# Antibody design against a TGS domain-containing protein

A tryptophan on a strand of this TGS domain-containing protein sits among nonpolar side chains, flanked by lysine-rich loops. The binder facing it is an antibody Fv. Every structure and binding effect here is a computed estimate, untested by experiment.

Target: MRQSIFHFLDIIRTYSKVPGKKPEFNNPFALKKGTTVSEMARAVHKDFVEKFKYARVWRKDSLYQGQSVNRDFVLEDGDVVELHI

Starting Fv: VH: QVQLVQSGAEVKETGESLNISCKVSGNSFTVNYISWVRQMPGNGLEWMGRIDIRDSDTNYRPSFQGHVTISADKSTSTAYLQWRSLKASDTAMYYCAREFTWFLKSNVLFDTLDIWGQGTMVTVSS VL: EIVMTQSPLTLPVTPGAPASISCRSSQSLLHSNGETYLDWYLQKPGQSPQLLIYLASNRFSGVPDRFSGSGSGTDFTLKISRVEAEDVGVYYCMQDLEPFDFGQGTRLEIK

Structure prediction before any mutation:
């Protein structure tokens, strides 16, 4: 087994949610720490960056419970992101 | 602490327009959507659609799409249900309800209609 | 849309007796996350609906422990171990897997 521990230290995992649907926890996005919502939108599909309007975010154990955020919002590990394009 | 206060009862005739309201008071941070639910006389509850007051993200049950308009005014924290031309079959009690989404410890998002307005009775005579 | 079917539609109960209400969905309410998206509401006479049970079996805050929910897949049951006078009203199951569909309701009455 040749896994590097350093990859886990700098990587966050986020999850997408389709409006009106439950989130998909089986397919996390592995992103660098400091990644923004708009950068996650590119990882979902290249066209989403251009069509991005806003996102809603849920963050465990926080006051972020569906808060609307702009493209520059910085994601954290475990965030559930609902993209609106 | 959050309360939903609806506009008063309406008595209308077929073909008239109508706009009823649902005002959110208290800490609106905890409101993900305001849903509208119809209850026809002697019948059960029927979800019509919902709106996020903050950005007007709106979803309809397909059978109501095009028959009613759900809208919001962010500055007054108020959601609206509107008809352009009422039918006798629109006679019903209409509730608004808060959808709150919980992020549970088991990585589960859970949606509830946990706070309801008092209802607005709409009577449409032919 | 998911069709939610309740039985019985009317349930007369002697005070202190148990009550059981059945709900069936036209398709499974089990999500790939392992949770079952079935809720129960009570509408007391002259009142707005209130949430009782979420995710099939969890009591909402403030709901007495005489209420319990069970079931999985397409078949669900709400039980009241000892019916009290304040339990009178119409009970609805609701799926929240994809926005909402209510059952037709079960009117609980004291006989």
């Amino acid at each position: 087994m040749r896994q590097s521990i350093f990859h886990f230290l700098d990587i966050i995992r986020t999850y997408s949610k389709v409006p009106g649907k439950k989130p998909e926890f089986n397919n996390p996005f592995a992103l660098k720490k400091g990644t923004t919502v708009s950068e996650m939108a590119r990882a979902v599909h290249k066209d989403f960056v251009e069509k991005f309007k806003y996102a809603r975010v849920w963050r465990k154990d926080s006051l972020y419970q569906g808060q609307s955020v702009n493209r520059d919002f910085v994601l954290e590990d475990g965030d559930v992101v609902e993209l609106h394009i | 602490q959050v309360q939903l206060v609806q506009s008063g009862a309406e008595v209308k005739e077929t073909g008239e327009s109508l706009n009823i309201s649902c005002k959110v008071s208290g800490n609106s941070f905890t409101v993900n959507y305001i849903s509208w639910v119809r209850q026809m006389p002697g019948n059960g509850l029927e979800w019509m659609g919902r709106i996020d007051i903050r950005d007007s993200d709106t979803n309809y049950r397909p059978s109501f799409q095009g028959h009613v308009t759900i809208s919001a005014d962010k500055s007054t924290s108020t959601a609206y249900l509107q008809w352009r031309s009422l039918k006798a079959s629109d006679t019903a009690m209409y509730y608004c309800a808060r959808e709150f989404t919980w992020f549970l410890k088991s990585n589960v998002l859970f949606d509830t209609l946990d706070i309801w307005g008092q209802g607005t009775m709409v009577t449409v005579s032919s | 849309e998911i069709v939610m079917t309740q039985s019985p539609l009317t349930l007369p109960v002697t005070p202190g007796a148990p009550a059981s209400i059945s709900c069936r969905s036209s398709q499974s309410l089990l999500h790939s996350n392992g949770e079952t998206y079935l809720d129960w509401y009570l509408q007391k006479p002259g009142q707005s609906p209130q949430l009782l049970i979420y995710l099939a079996s969890n009591r909402f805050s403030g709901v007495p422990d005489r209420f319990s929910g069970s079931g999985s897949g397409t078949d669900f049951t709400l039980k009241i171990s000892r019916v009290e006078a304040e339990d009178v009203g119409v009970y609805y199951c609701m799926q929240d897997l994809e926005p909402f569909d209510f059952g037709q309701g079960t009117r609980l009455e004291i006989k």

Numbering runs sequentially along each chain rather than by an antibody scheme. Binder residues are marked heavy-chain or light-chain, and unmarked residues belong to the target. The tryptophan is Trp58, which heavy-chain CDR-H3 covers while the light chain meets the loop around Lys22. Each design is compared with the parent sequence, the best one so far.

## Design 1: heavy-chain T101L and L109F

In CDR-H3, heavy-chain Thr101 rests on Trp58, and heavy-chain Leu109 on Lys17, Pro23 and Trp58. With T101L and L109F, the complex is predicted to form about as readily, so the parent sequence stays.

The new leucine adds a backbone hydrogen bond to Trp58 and the phenylalanine reaches Phe25, but these contacts bring no clear gain.

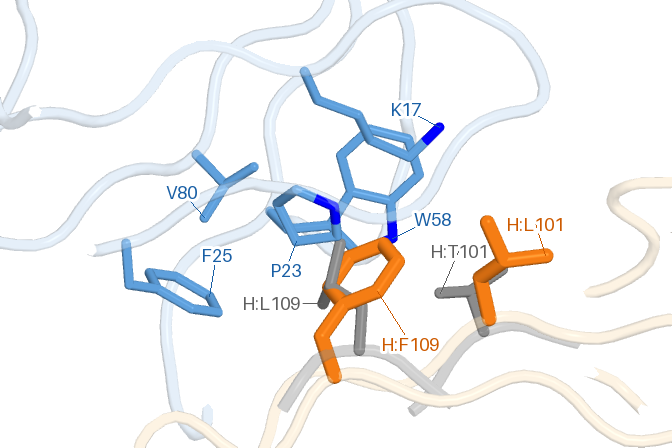
Heavy-chain T101L and L109F near Pro23, Phe25 and Trp58, with old side chains gray, new ones orange and target residues blue. In every panel, a dashed line is a polar contact in that particular model; only those that persist from model to model count as bonds in the text.

## Design 2: heavy-chain Y33K, light-chain S32T and Y37W

Heavy-chain Tyr33 (CDR-H1) and light-chain Ser32 (CDR-L1) have no steady target contact, while light-chain Tyr37 (CDR-L1) lies against Lys22. If we introduce these substitutions, we expect much looser binding.

The complex cannot be modeled reliably. Tryptophan may crowd Lys22, or the added lysine may be repelled by Arg56, but neither effect is isolated.

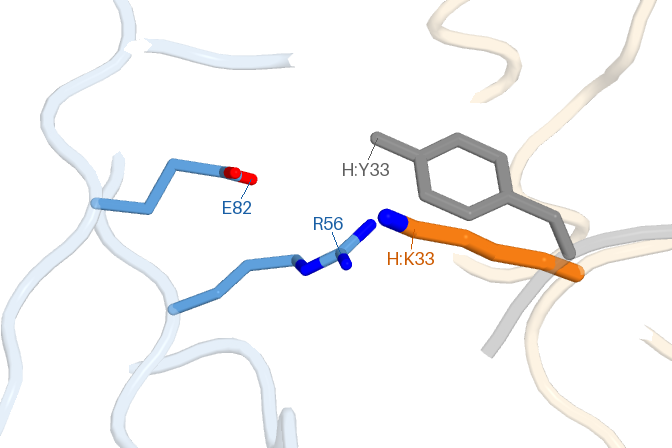
Heavy-chain Y33K, laid onto the parent pose, with Arg56 and Glu82.

## Design 3: heavy-chain N32P and L109W

Heavy-chain Asn32 (CDR-H1) only grazes Arg56 and Trp58, and heavy-chain Leu109 contacts Lys17, Pro23 and Trp58. When N32P and L109W are introduced, predicted binding is greatly improved, and this becomes the parent sequence.

The tryptophan keeps the leucine's partners and extends to Phe25 and Val80, while the proline makes no steady contact. Heavy-chain Phe103 gains a backbone-to-backbone hydrogen bond with Asp61, and heavy-chain Lys105 loses its bond to Lys60. The broad indole plausibly fills the nonpolar surface better, though proline may also help by stiffening its loop.

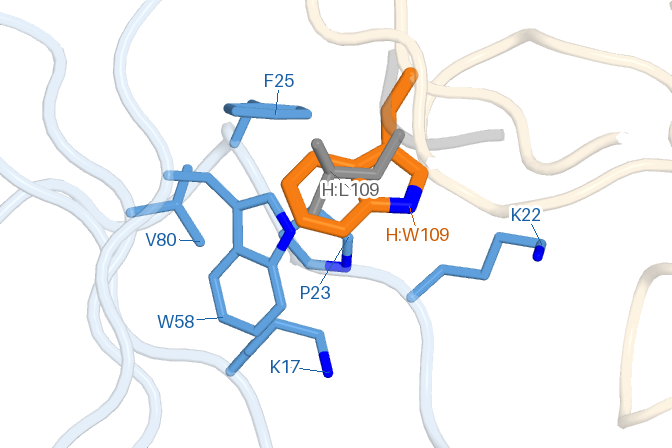
Heavy-chain L109W with Lys17, Pro23, Phe25, Trp58 and Val80.

## Design 4: heavy-chain R54L, light-chain H31Y and D96S

Heavy-chain Arg54 (CDR-H2) hydrogen-bonds to the Gly66 backbone. Light-chain His31 (CDR-L1) lies against Lys22, and light-chain Asp96 (CDR-L3) makes a backbone hydrogen bond to it. With these substitutions, modeled binding suffers badly.

Both light-chain replacements keep their Lys22 contacts, but the leucine settles on the target's Tyr54 and Arg56. Losing the Gly66 bond may contribute, as may losing one between light-chain Ser32 and Glu24.

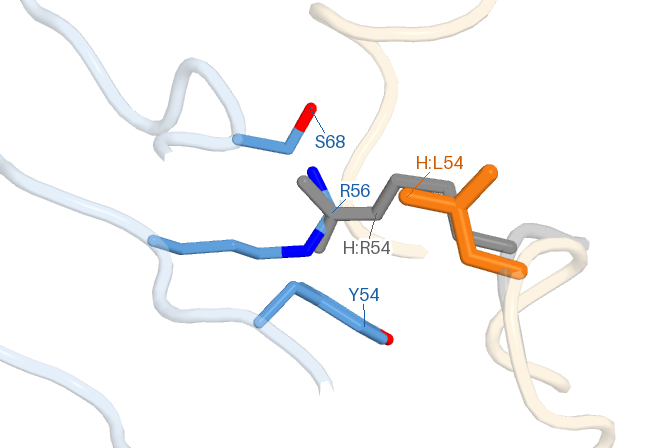
Heavy-chain R54L with the target's Tyr54, Arg56 and Ser68, the old binder laid onto the new pose.

## Design 5: heavy-chain W102K, light-chain H31Y

Heavy-chain Trp102 (CDR-H3) has no steady target contact, and light-chain His31 touches Lys22. The variant's predicted affinity decreases.

The tyrosine adds a hydrogen bond to the Pro23 backbone, but light-chain Ser32 again loses Glu24. The lysine finds no partner. Its charge may suit this basic surface poorly, or the tryptophan may have supported the loop.

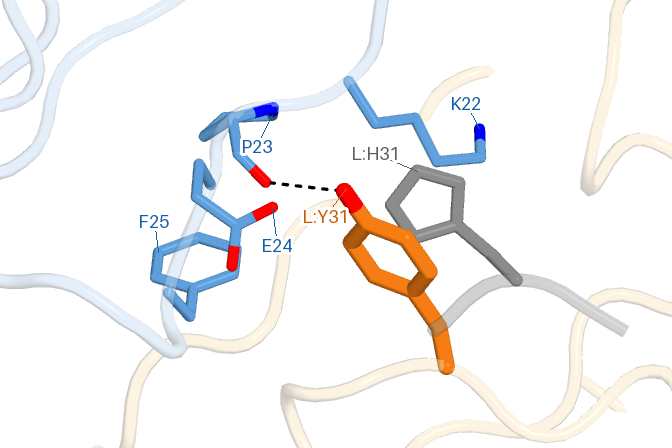
Light-chain H31Y with Lys22, Pro23, Glu24 and Phe25.

## Design 6: heavy-chain F103I and N107F, light-chain Y37I

In CDR-H3, heavy-chain Phe103 nestles among Phe25, Trp58, Arg59, Lys60 and Val80, and heavy-chain Asn107 touches Phe25 and hydrogen-bonds to Lys60. Light-chain Tyr37 meets Lys22. The expected consequence is greatly weakened binding.

No dependable pose emerges. Removing aromatic packing and a polar side chain together probably costs too much, though the blame cannot be divided.

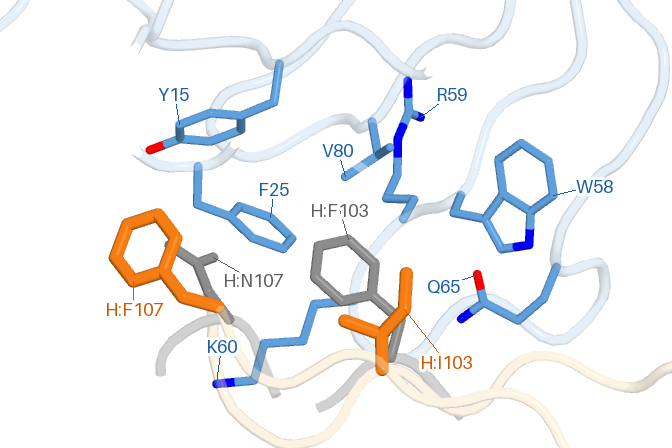
Heavy-chain F103I and N107F with Phe25, Trp58, Lys60 and Val80.

## Design 7: heavy-chain I53L and W102K

Neither heavy-chain Ile53 (CDR-H2) nor heavy-chain Trp102 touches the target steadily. If the binder undergoes both substitutions, the complex is predicted to form far less readily.

The replacements make no steady contact either, yet the bonds to Asp61 and Glu24 disappear. Direct contacts do not explain this, so a change in loop shape is possible.

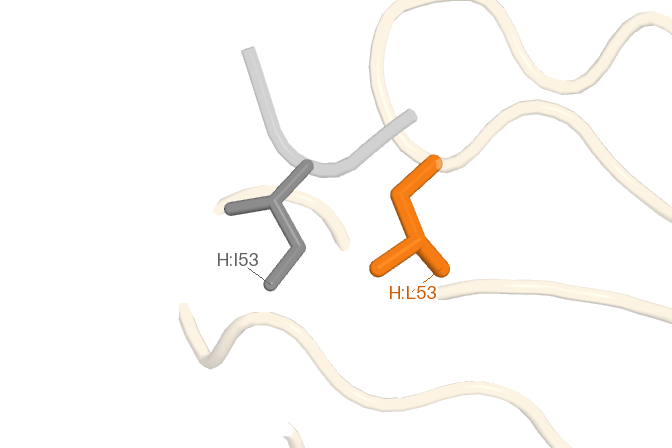
Heavy-chain I53L, with no target residue close enough to draw.

## Design 8: heavy-chain D55N, N107V and W109F

Heavy-chain Asp55 (CDR-H2) forms a salt bridge with Arg56, heavy-chain Asn107 contacts Phe25 and Lys60, and heavy-chain Trp109 spans the patch from Lys17 to Val80. With these substitutions, we expect much looser binding.

The new asparagine trades the salt bridge for contacts with the target's Tyr54 and Ser68. Valine cannot hydrogen-bond to Lys60 through its side chain, and phenylalanine falls short of Val80. Each loss could contribute.

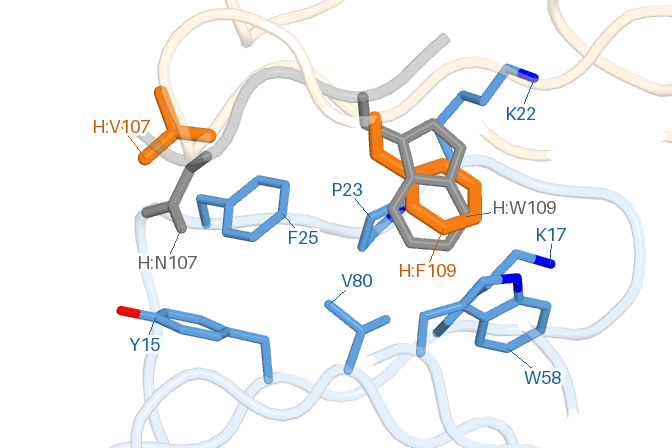
Heavy-chain W109F and N107V with Pro23, Phe25, Trp58 and Val80.

## Design 9: heavy-chain T30I and W109M, light-chain E98Y

Heavy-chain Thr30 (CDR-H1) brushes Leu63, heavy-chain Trp109 covers the Trp58 patch, and light-chain Glu98 (CDR-L3) has no steady partner in the parent sequence. When all three are replaced, predicted binding is sharply weakened.

The isoleucine and tyrosine gain nothing. Methionine reaches Val80 but misses Phe25, and the Asp61 backbone bond is lost. A flexible chain seems a poor stand-in for the flat indole.

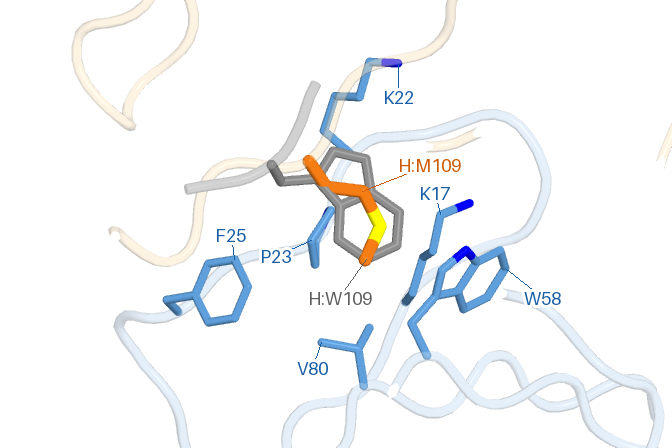
Heavy-chain W109M with Pro23, Phe25, Trp58 and Val80.

## Design 10: heavy-chain T30V, F103R and D111N

Heavy-chain Thr30 grazes Leu63, heavy-chain Phe103 sits between Phe25 and Lys60, and heavy-chain Asp111 (CDR-H3) forms a salt bridge with Lys22. With these substitutions, modeled binding suffers severely.

The pose is too uncertain to read. Arginine would bring positive charge near Arg59 and Lys60, and asparagine would remove the charge paired with Lys22, both likely costs.

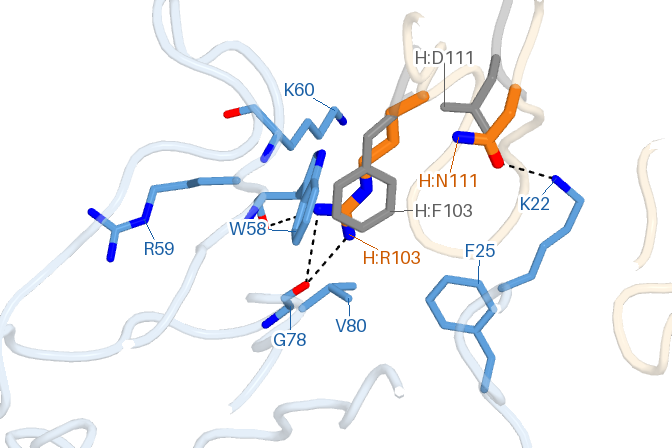
Heavy-chain F103R and D111N with Lys22, Trp58, Arg59 and Lys60.

## Design 11: heavy-chain R50Y, R54E and L104F

Heavy-chain Arg50 (CDR-H2) brushes Gly20, heavy-chain Arg54 bonds to the Gly66 backbone, and heavy-chain Leu104 (CDR-H3) skims Lys60 and Asp61. The variant's computed affinity decreases.

Both new rings remain marginal. Glutamate might seem suited to nearby Arg56, but it lies against the target's Tyr54 without forming a salt bridge. As in design 4, the lost Gly66 bond may matter.

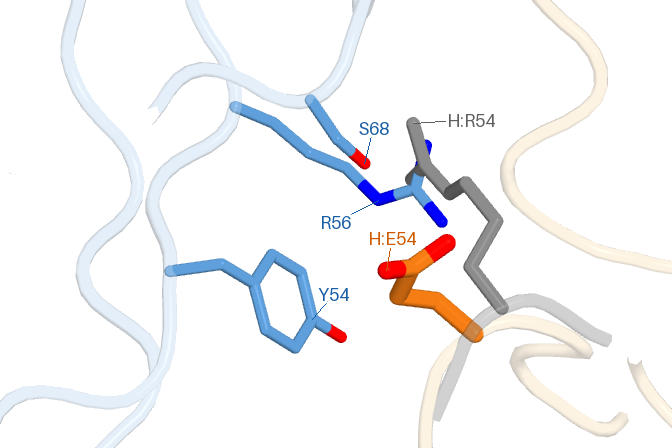
Heavy-chain R54E with the target's Tyr54, Arg56 and Ser68, the old binder laid onto the new pose.

## Design 12: light-chain D96W and E98Q

Light-chain Asp96 makes a backbone hydrogen bond to Lys22, and light-chain Glu98 has no steady contact. The predicted consequence is roughly preserved binding, and the parent sequence stays.

Tryptophan keeps the bond, as serine did in design 4, presumably because it needs only the main chain. The glutamine has no partner.

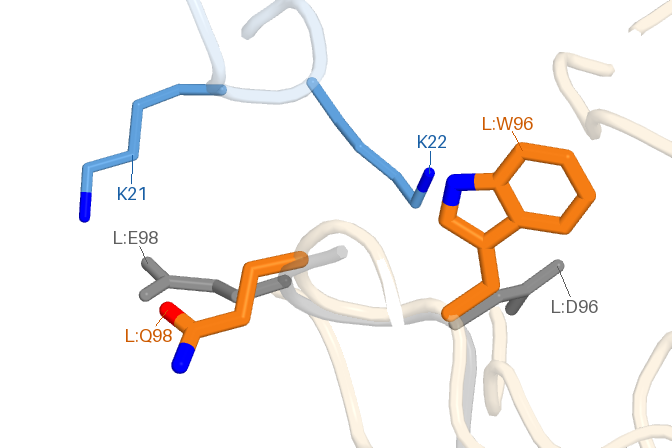
Light-chain D96W and E98Q with Lys21 and Lys22.

## Design 13: heavy-chain F103V, light-chain H31N and N33F

Heavy-chain Phe103 reaches Phe25, Trp58 and Val80. In CDR-L1, light-chain His31 meets Lys22 and light-chain Asn33 grazes Pro23 and Phe25. With these substitutions, the complex is predicted to form far less readily.

Valine keeps Arg59, Lys60 and the Asp61 bond but loses the nonpolar partners, and the new asparagine lets go of Lys22. The light-chain phenylalanine gains Phe25 and Asn26, apparently too little to compensate.

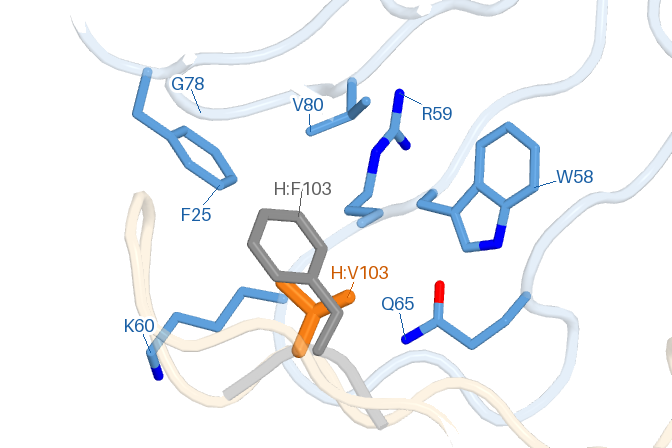
Heavy-chain F103V with Phe25, Trp58, Arg59, Lys60 and Val80.

## Design 14: heavy-chain F103I and W109L, light-chain N33H

Heavy-chain Phe103 and Trp109 both contact Phe25, Trp58 and Val80, while light-chain Asn33 skims Pro23 and Phe25. If we introduce these substitutions, we expect far looser binding.

No reliable pose results. The smaller aliphatic side chains probably leave the central patch poorly covered.

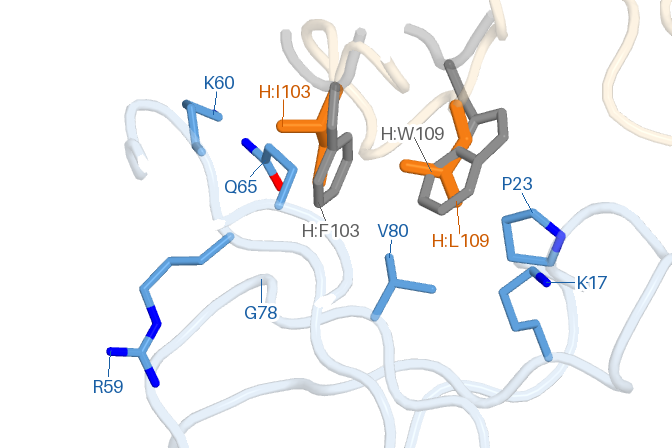
Heavy-chain F103I and W109L with Lys17, Pro23, Lys60 and Val80.

## Design 15: heavy-chain P32Y, F103Y and L104R

Heavy-chain Pro32 has no steady contact, heavy-chain Phe103 lies against Trp58 and its neighbors, and heavy-chain Leu104 grazes Lys60 and Asp61. When these substitutions are introduced, predicted binding is improved, and this becomes the parent sequence.

Heavy-chain Tyr103 retains the ring's contacts and adds a hydrogen bond to the Gly78 backbone. Heavy-chain Tyr32 rests on Tyr64 and Gln65 and bonds to the Gln65 backbone, while the arginine stays peripheral. Either tyrosine could account for the gain, since each combines packing with a polar contact.

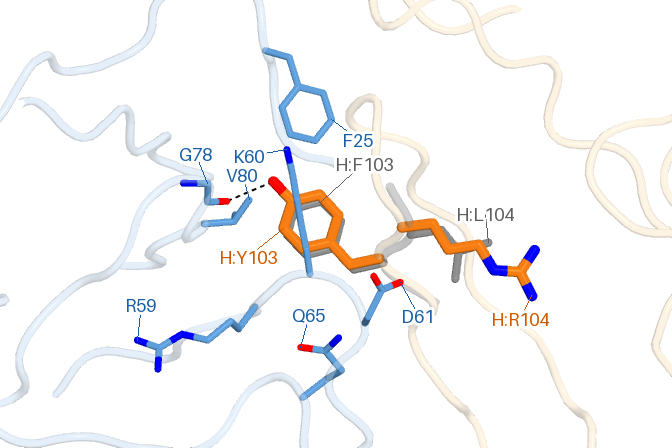
Heavy-chain F103Y and L104R with Phe25, Lys60, Asp61, Gly78 and Val80.

## What the predictions favor

Design 15 is the best overall, with a confidently modeled interface and much stronger predicted binding than the start. Its net heavy-chain substitutions are N32Y, F103Y, L104R and L109W.

Final Fv: VH: QVQLVQSGAEVKETGESLNISCKVSGNSFTVYYISWVRQMPGNGLEWMGRIDIRDSDTNYRPSFQGHVTISADKSTSTAYLQWRSLKASDTAMYYCAREFTWYRKSNVWFDTLDIWGQGTMVTVSS VL: EIVMTQSPLTLPVTPGAPASISCRSSQSLLHSNGETYLDWYLQKPGQSPQLLIYLASNRFSGVPDRFSGSGSGTDFTLKISRVEAEDVGVYYCMQDLEPFDFGQGTRLEIK

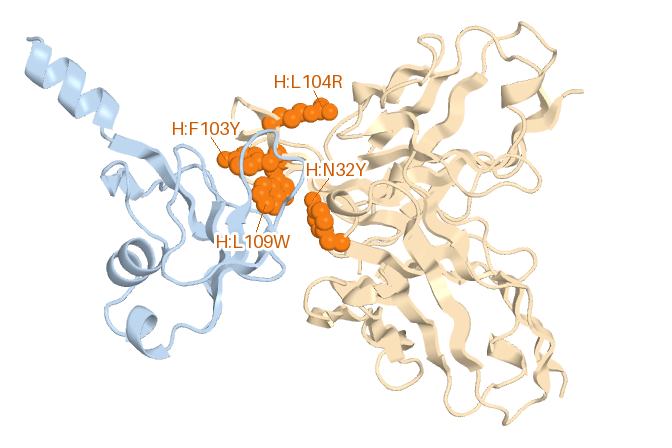
The final complex, with the target pale blue, the binder pale orange and side chains that differ from the start as orange spheres.

The predictions favor large aromatics over Phe25, Trp58 and Val80: tryptophan at heavy-chain 109, and tyrosine or phenylalanine at heavy-chain 103. Tyrosine at heavy-chain 32 extends the interface to Tyr64 and Gln65. These preferences are inferred, because every design combines substitutions.

Around that core, the models favor heavy-chain Asp52 and Asp55 for Arg56, heavy-chain Arg54 for the backbone at Gly66, and heavy-chain Asn107 for Lys60. Lys22 suits the charge of heavy-chain Asp111 and the rings of light-chain His31 and Tyr37. Light-chain 96 and 98 appear more tolerant.

The changes to avoid are shrinking the central aromatics, putting a charge at heavy-chain 103, and neutralizing the salt-bridging aspartates. Even residues without steady contacts deserve care, since both designs carrying heavy-chain W102K are predicted to bind less well.